Mutations in a minibinder against a type VI secretion protein

The target is a type VI secretion protein from Pseudomonadota.

Target sequence: MMKTERPLWGRGIMVSPQHFQQQAAYAAWTAEVIARMGLNHPWGVVEATFEPEMLKLGRLQAHRLQVRFQDGTMIDTDNADALPSALSLDGASGEAVIVLALPLMQANGGNCLKPEEVAERPARFRQRWRDVRNQFGDDTRQIAVIQPELILRFATRTTAIT

Starting binder: MKKFSEYSKEELREINRRFLREVRGYSEEEAEKEAEKTMSILGEDILEYLKGEDFYKPLLIFAVKEDGEWKIEVRYLLLFPFPN

In silico complex, binder last:
């Protein structure tokens, strides 16, 4: 696990998005170190449940997913993270193997899809818009946020034929 | 931590067995049985498919249609190692 150095927030600096990204990465590194020091199981699957009524309709729909990944990524679909799209089982022939997947971050960029973007390759995140209320006033600002792009997909490229 | 494609089948079985024992509270016998069952369901074609992707894949969901209804079993394929 590589330490992200804390930015120097000195007088007269020219602030850039990279300054905030570096600060956030430093905070994430610190939280990961603390978790590894204080927990026997700092990552793994806490909960993975599916809707039984949707299964009767031939659809695999997640109810709740709570997972902590080795890189410290936290997923809790009851807490702001998006559920993956339901997967139709209609094409399967009576047995199927499905994965829950999260794309890895790519060093060359392209890690965040626009809200409605359809991309050829999966990306780690999708942008969403979130209204954020001023804690000390009545105004609200719409802020762009990112959500992990969880995927349910068949383990093979082709669904079982027949 | 390795990518999924870098694990051998034996390494995956052992990771799964350890998770079942240490996190899910299975006995040694139960953990070995369930880990072997998971690996027996993973044919070589499924393992080849999984090797071709750059994803975290912590869960497998096995779906079987019985008497006209789908049933699922959730199985942990790539469980993260626990600190010593």
């Amino acid at each position: 696990m590589m330490k992200t150095e804390r930015p120097l927030w000195g007088r007269g600096i020219m602030v850039s998005p990279q300054h905030f990204q570096q600060q956030a990465a430093y905070a994430a590194w610190t939280a990961e170190v603390i978790a590894r020091m204080g927990l026997n199981h700092p990552w793994g699957v806490v909960e993975a449940t599916f809707e039984p009524e949707m299964l009767k309709l031939g659809r695999l729909q997640a109810h709740r997913l709570q997972v902590r990944f080795q890189d410290g990524t936290m997923i809790d679909t009851d807490n702001a993270d998006a559920l993956p799209s339901a997967l139709s089982l209609d094409g399967a022939s009576g047995e199927a193997v499905i994965v829950l997947a999260l794309p890895l971050m790519q060093a060359n960029g392209g890690n965040c899809l626009k809200p409605e973007e359809v991309a050829e390759r999966p990306a780690r995140f999708r942008q969403r818009w979130r209204d954020v209320r001023n804690q000390f006033g009545d105004d609200t600002r719409q802020i762009a946020v990112i959500q992990p792009e969880l995927i349910l997909r068949f383990a093979t490229r082709t669904t079982a034929i027949t | 931590m390795k990518k999924f494609s870098e694990y051998s089948k034996e390494e995956l079985r052992e990771i799964n067995r350890r998770f079942l024992r240490e996190v899910r509270g299975y006995s040694e016998e139960e953990a070995e049985k369930e880990a072997e069952k998971t690996m027996s369901i993973l044919g070589e074609d499924i393992l080849e498919y999984l090797k071709g992707e750059d994803f975290y894949k912590p869960l497998l969901i096995f779906a079987v249609k019985e008497d006209g209804e789908w049933k699922i079993e959730v199985r942990y394929l790539l469980l993260f190692p626990f600190p010593n």

All structures are computed rather than measured, and every effect on binding is a prediction drawn from those models.

1. A63E alters strand 1 of the binder, where A63 forms a backbone hydrogen bond with target A96. Per the model, binding drops sharply relative to the starting design, which remains the incumbent. The variant has no reliable docked position. A likely reason is that glutamate puts a larger, charged group beside nonpolar target residues, where it is costly to bury.

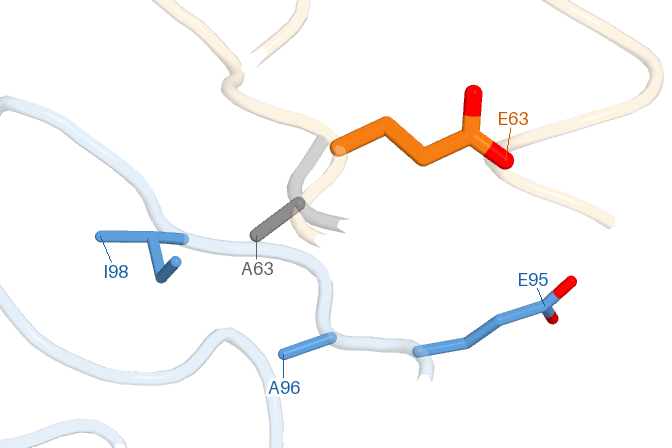
A63E, overlaid on the earlier design's pose near target E95, A96 and I98, with the old side chain gray, the new one orange and target residues blue. In every panel, a dashed line is a polar contact in that particular model; the discussion ignores those that don't recur across predictions.

2. I46V, F55M and I61K are made together. I46, in helix 3, touches target V97. In strand 1, F55 lies against target A101, L102, P103 and P122, while I61 contacts target F50, L60 and I98 and pairs with the I98 backbone. With these mutations, the complex is expected to be much less stable, and the incumbent stays. The model cannot place the binder with confidence. Lysine in the hydrophobic site of I61 is a plausible cause, but the three effects cannot be separated.

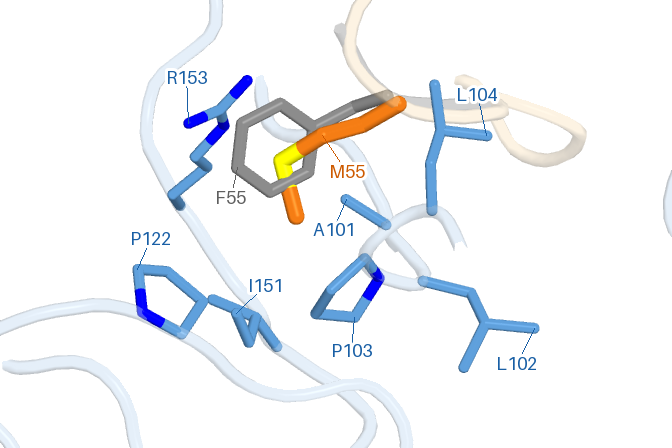
F55M among target A101, L102, P103, P122, I151 and R153.

3. Y49E, P58Y and P83V are combined. Y49, in helix 3, hydrogen-bonds to target R153 and touches A155 and T156. P58, in strand 1, contacts target F69 and L100, and P83, in the C-terminal loop, meets target P42. Computationally, the variant binds comparably to the incumbent and is not retained. E49 keeps target T156 and bonds to the R157 backbone, Y58 shifts to target V99 and A101, and V83 has no lasting partner. The mutations may each be neutral or may offset one another.

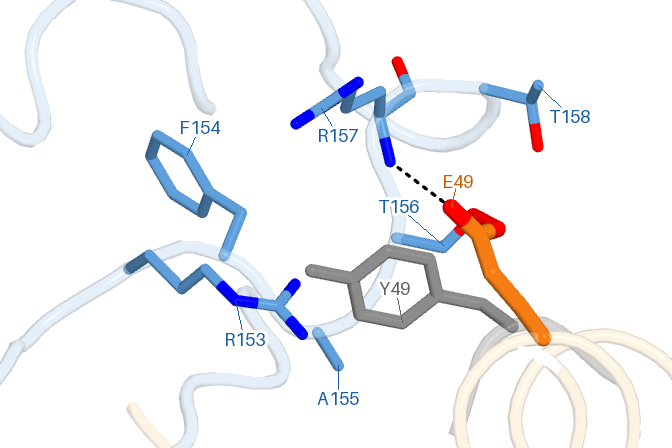
Y49E beside target R153, A155, T156 and R157.

4. L60P replaces a binder strand 1 residue that only grazes target V97, I98 and V99. Judged against the incumbent, the predicted hold on the target is looser, so the mutation is dropped. No dependable pose emerges. Proline lacks an amide hydrogen and restricts the backbone, so it probably distorts the strand between binder L59 and I61, both of which pair with the target.

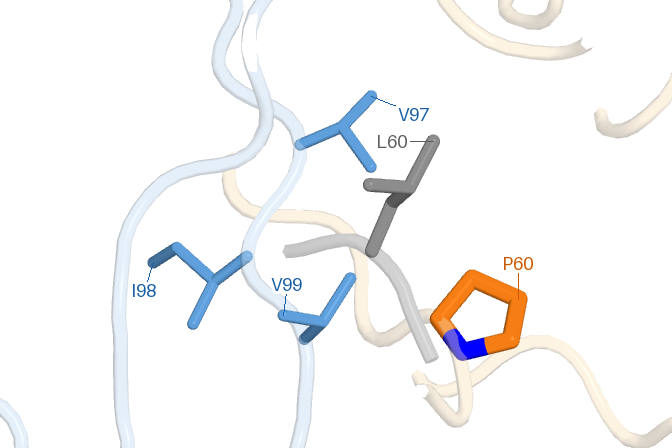
L60P next to target V97, I98 and V99.

5. P83V alone changes the loop proline that rests on target P42. The variant's predicted affinity stays level with the incumbent's, and P83 is kept. V83 makes no persistent contact, and binder M1 leaves target W43. Both contacts lie at the ends of the binder chain and appear to contribute little.

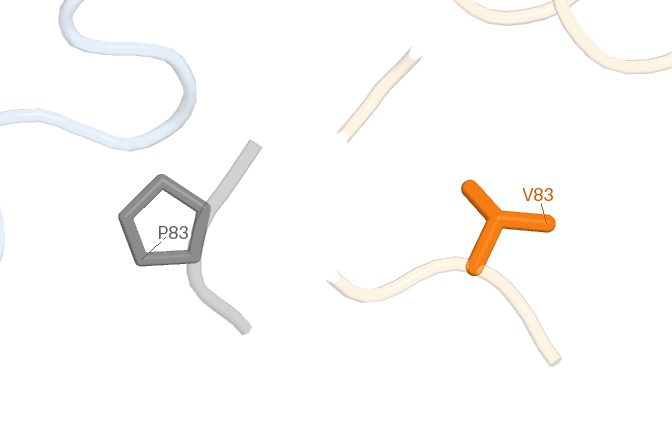
P83V, with the old binder overlaid on the new pose and no target residue near enough to draw.

6. Y49E alone replaces the tyrosine that bonds to target R153 and touches A155 and T156. Per the model, binding moves upward, and the variant becomes the incumbent. E49 retains target T156 and forms a salt bridge with R157, while binder L50 gains contacts with target V99 and A155. A carboxylate probably suits this arginine-bearing patch. Since P83V alone is neutral, P58Y may have masked the benefit in variant 3.

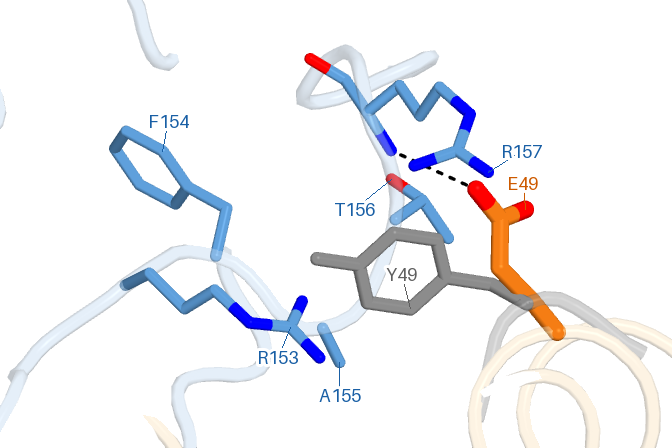
Y49E with target R153, F154, A155, T156 and R157.

7. K57V changes a strand 1 lysine that makes only marginal contact with target L100, A101 and R153. Once the binder acquires it, the complex is predicted to be more stable, and this variant takes over as incumbent. V57 sits against target V99. Valine favors strand geometry and supplies a compact nonpolar surface, and removing a positive charge near target R153 may also help.

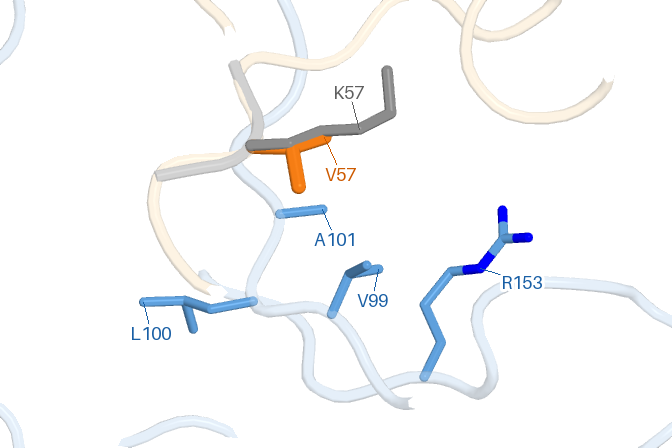
K57V near target V99, L100, A101 and R153.

8. F55Y, P58F and F62K all fall in strand 1. In the incumbent, F55 contacts target A101, P103, P122 and R153; P58 contacts target V67, F69 and L100; and F62 contacts target E95 and V97. Computationally, the variant binds more favorably and becomes the incumbent, carrying all three forward. Y55 adds target I151 and a hydrogen bond to R153. F58 touches target F69, L100, A101 and L150, and gains a backbone hydrogen bond with L100. K62 forms a salt bridge with target E95. Better strand pairing, packing and charge matching could each contribute, but this variant does not distinguish them.

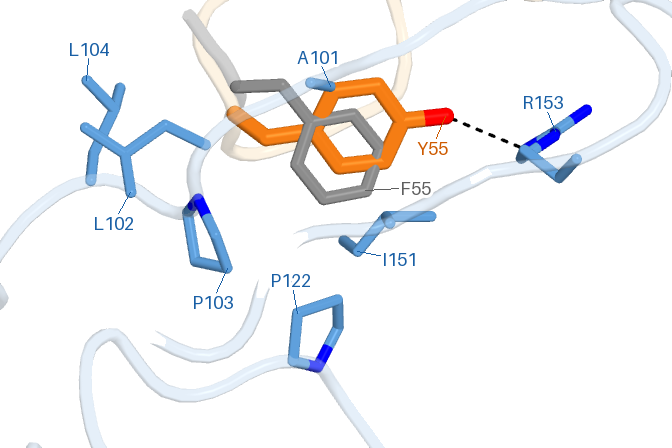
F55Y with target A101, P103, P122, I151 and R153.

9. V57T, K62Q and F82A are introduced together. V57 touches target V99, and K62 is paired with target E95. F82, in the C-terminal loop, now lies along target P42 through V46, with a backbone hydrogen bond to V45. Judged against the incumbent, the modelled hold is far looser, and the mutations are discarded. T57 still touches target V99, but Q62 loses the salt bridge and A82 merely brushes target Q70. Binder L79 also leaves target W43 and G44. The loss of loop packing and of the charge pair probably matters, in unknown proportions.

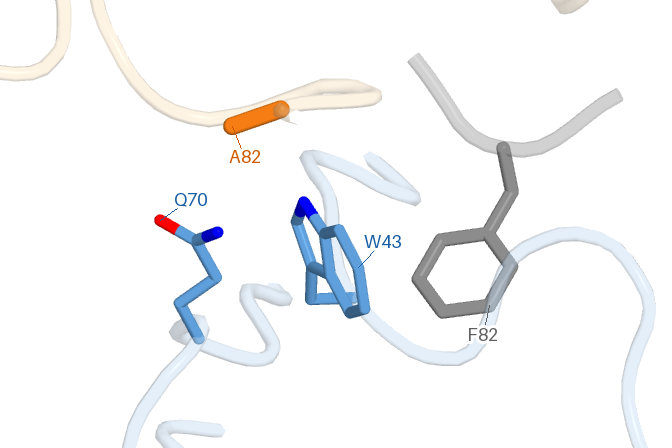
F82A near target W43 and Q70, with the old binder overlaid on the new pose.

10. K3F alters the N-terminal loop, where K3 rests against target L104. Predicted affinity sinks below that of the incumbent, which is kept. F3 touches the same leucine, so the local contact does not explain the decline. Elsewhere, binder M1 trades target F69 for Q70, Y55 loses its bond to target R153, and L79 leaves target W43, which may reflect a shift in how the binder sits.

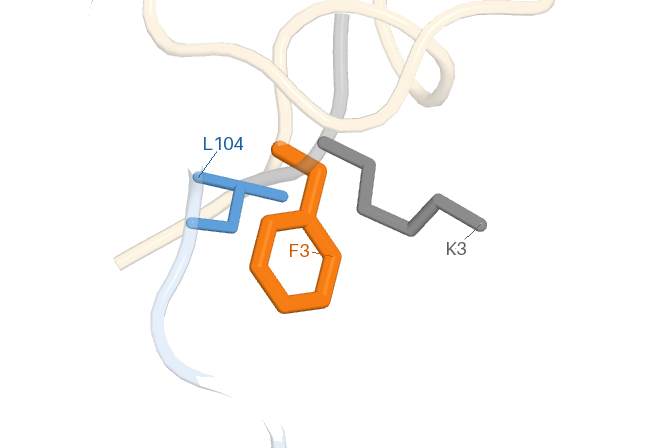
K3F beside target L104.

11. Y55F removes the hydroxyl from a residue that bonds to target R153 and contacts A101, P103, P122 and I151. Per the model, binding moves neither up nor down, and Y55 stays. F55 keeps target A101 and I151 but makes no hydrogen bond. The hydroxyl therefore seems dispensable, which suggests that the gain in variant 8 comes mainly from P58F, F62K or both.

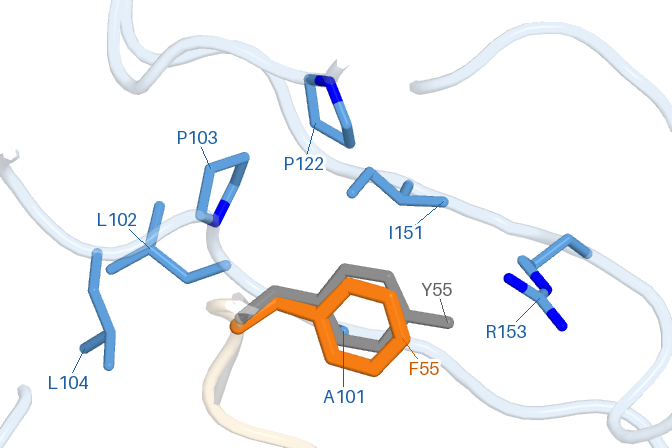
Y55F among target A101, P103, P122, I151 and R153.

12. R18E reverses the charge of a helix 1 residue with no consistent target contact. With this mutation, the complex is expected to be as stable as before, and the incumbent is unchanged. E18 likewise finds no partner, so the position is probably too far from the target for its charge to matter.

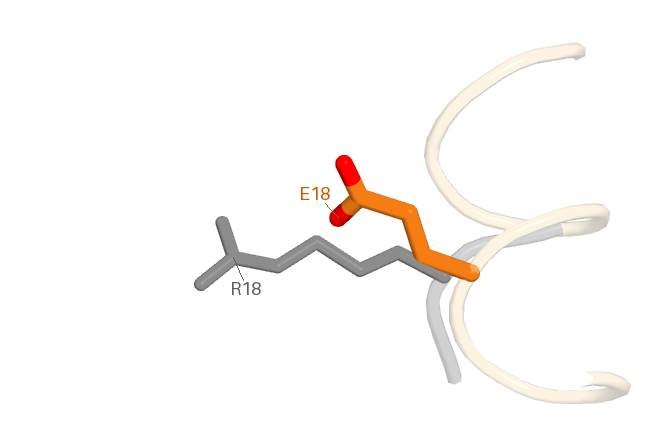
R18E, with no target residue close enough to be shown.

13. E53Q neutralizes a loop glutamate that forms salt bridges with target R153 and R157. Computationally, the variant binds about as well as the incumbent, so E53 is retained. Q53 only skims target R153, and binder E49 loses its bond to the target R157 backbone. Binder D54, however, gains a salt bridge with target R121. That new pair may compensate, or the original bridges may be worth little.

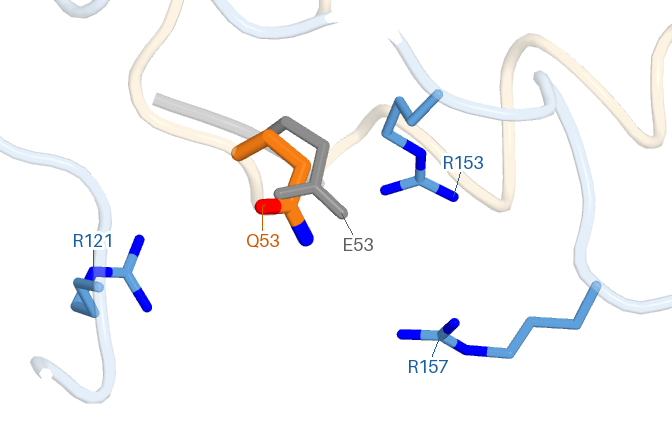
E53Q with target R121, R153 and R157.

14. F58I replaces the ring that contacts target F69, L100, A101 and L150, at a position whose backbone bonds to L100. Judged against the incumbent, the predicted hold is looser, and F58 stays. I58 preserves the backbone bond and the contacts with target F69 and L100, but exchanges A101 and L150 for V45 and V67. The shorter, branched side chain probably fills the site less well.

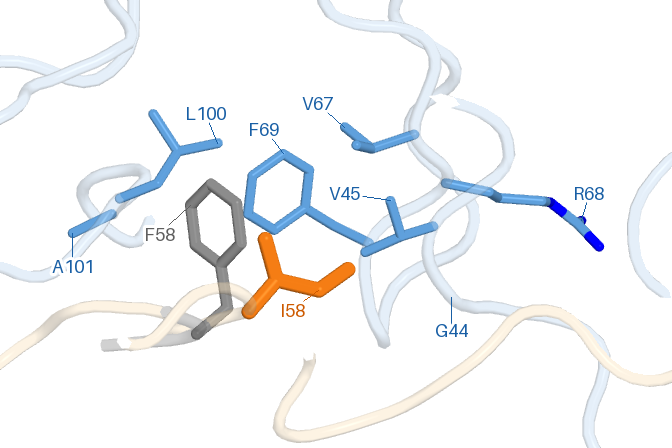
F58I near target V45, V67, F69, L100 and A101.

15. F58M puts a flexible chain in place of the same ring, which spans target F69, L100, A101 and L150. Predicted affinity falls far below the incumbent's, and the variant is set aside. M58 keeps the backbone bond but packs only against target V67 and F69. Binder M1 and K3 lose their contacts with target F69 and L104, while binder F19, E22 and R24 gain others, suggesting a rearranged interface. Both isoleucine and methionine keep the backbone bond and lose target A101 and L150, so the fit of the phenyl ring appears important.

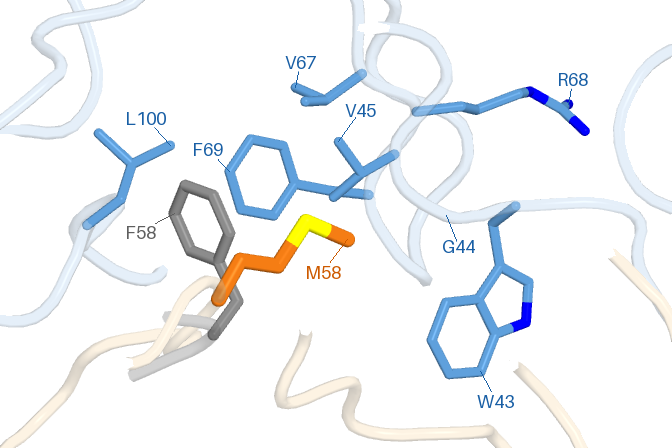
F58M near target V45, V67, F69 and L100.

16. I46E places a charge in helix 3, where I46 touches target V97 and A155. Per the model, binding is essentially unchanged, and the incumbent stands. E46 keeps both contacts and adds target T156, while binder Y55 loses its hydrogen bond to target R153. The site is probably open enough for the side-chain carbons to pack while the carboxylate stays in water.

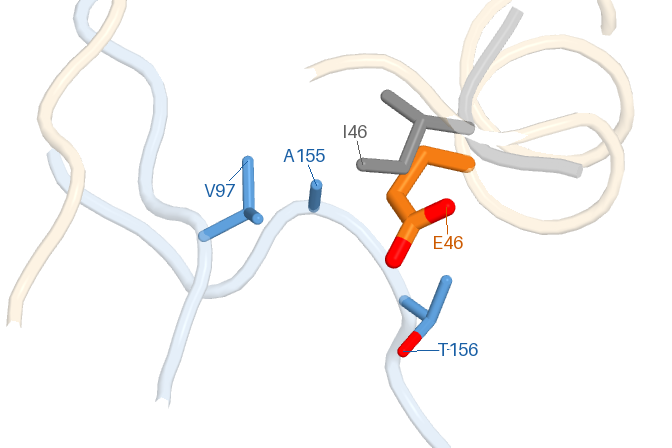
I46E beside target V97, A155 and T156.

17. A35V, A63V and L78F are made together. A35, in helix 2, has no regular target partner; A63 pairs with the target A96 backbone; and loop residue L78 grazes target Q70. With all three, the complex is predicted to be about as stable as before, and none is adopted. V35 stays clear of the target, and F78 only brushes target W43 and Q70. V63 keeps the backbone bond and contacts target L89, A96 and I98, although binder W70 and I72 lose target E95 and L60, respectively. Position 63 thus seems to accommodate a small nonpolar side chain, unlike the glutamate of variant 1.

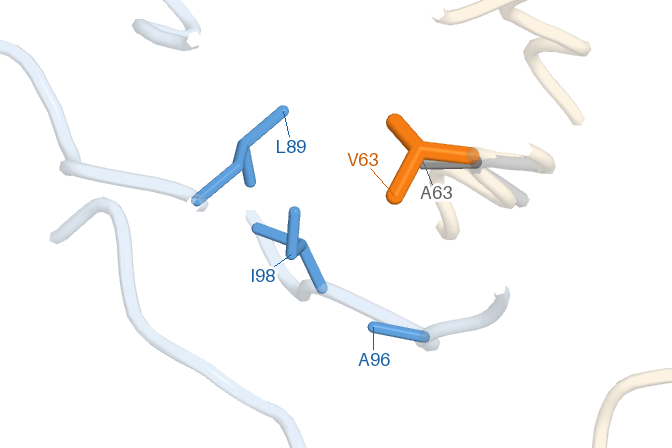
A63V among target L89, A96 and I98.

The best design overall is variant 8, which carries Y49E, F55Y, K57V, P58F and F62K. Its interface is modelled with confidence, and it is predicted to bind far better than the starting design.

Final binder: MKKFSEYSKEELREINRRFLREVRGYSEEEAEKEAEKTMSILGEDILEELKGEDYYVFLLIKAVKEDGEWKIEVRYLLLFPFPN

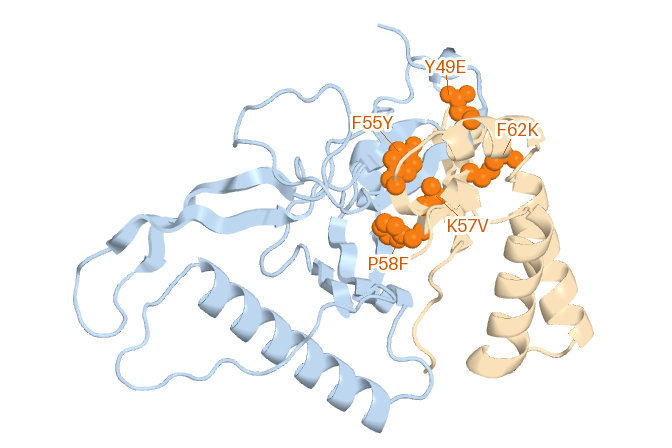
The whole final complex, with the target pale blue, the binder pale orange and side chains that differ from the start as orange spheres.

The predictions favor a binder that pairs a strand with the target from G94 to L104, using the backbone of binder residues 54, 56, 58, 59, 61, 63 and 65. Side chains along this strand are mostly nonpolar. Phenylalanine is the best-supported choice at 58, against target F69, L100, A101 and L150. Valine suits 57, against target V99, and either phenylalanine or tyrosine serves at 55. Position 63 appears to need a small nonpolar residue. Binder I61, W70, I72 and V74 cover the hydrophobic surface around target F50, L55, L60 and I98, and L79 and F82 cover the region around target W43 and V45, although none of these is tested singly.

The favored charges complement the target: glutamate at binder 49 near target R153 and R157 and, less certainly, lysine at 62 opposite target E95. Binder positions 18, 46, 53 and 83 tolerate the changes tried. The models argue against proline at 60 in the pairing strand, charge at 63 and possibly 61, isoleucine or methionine at 58, phenylalanine at 3, and the combined loss of V57, K62 and F82.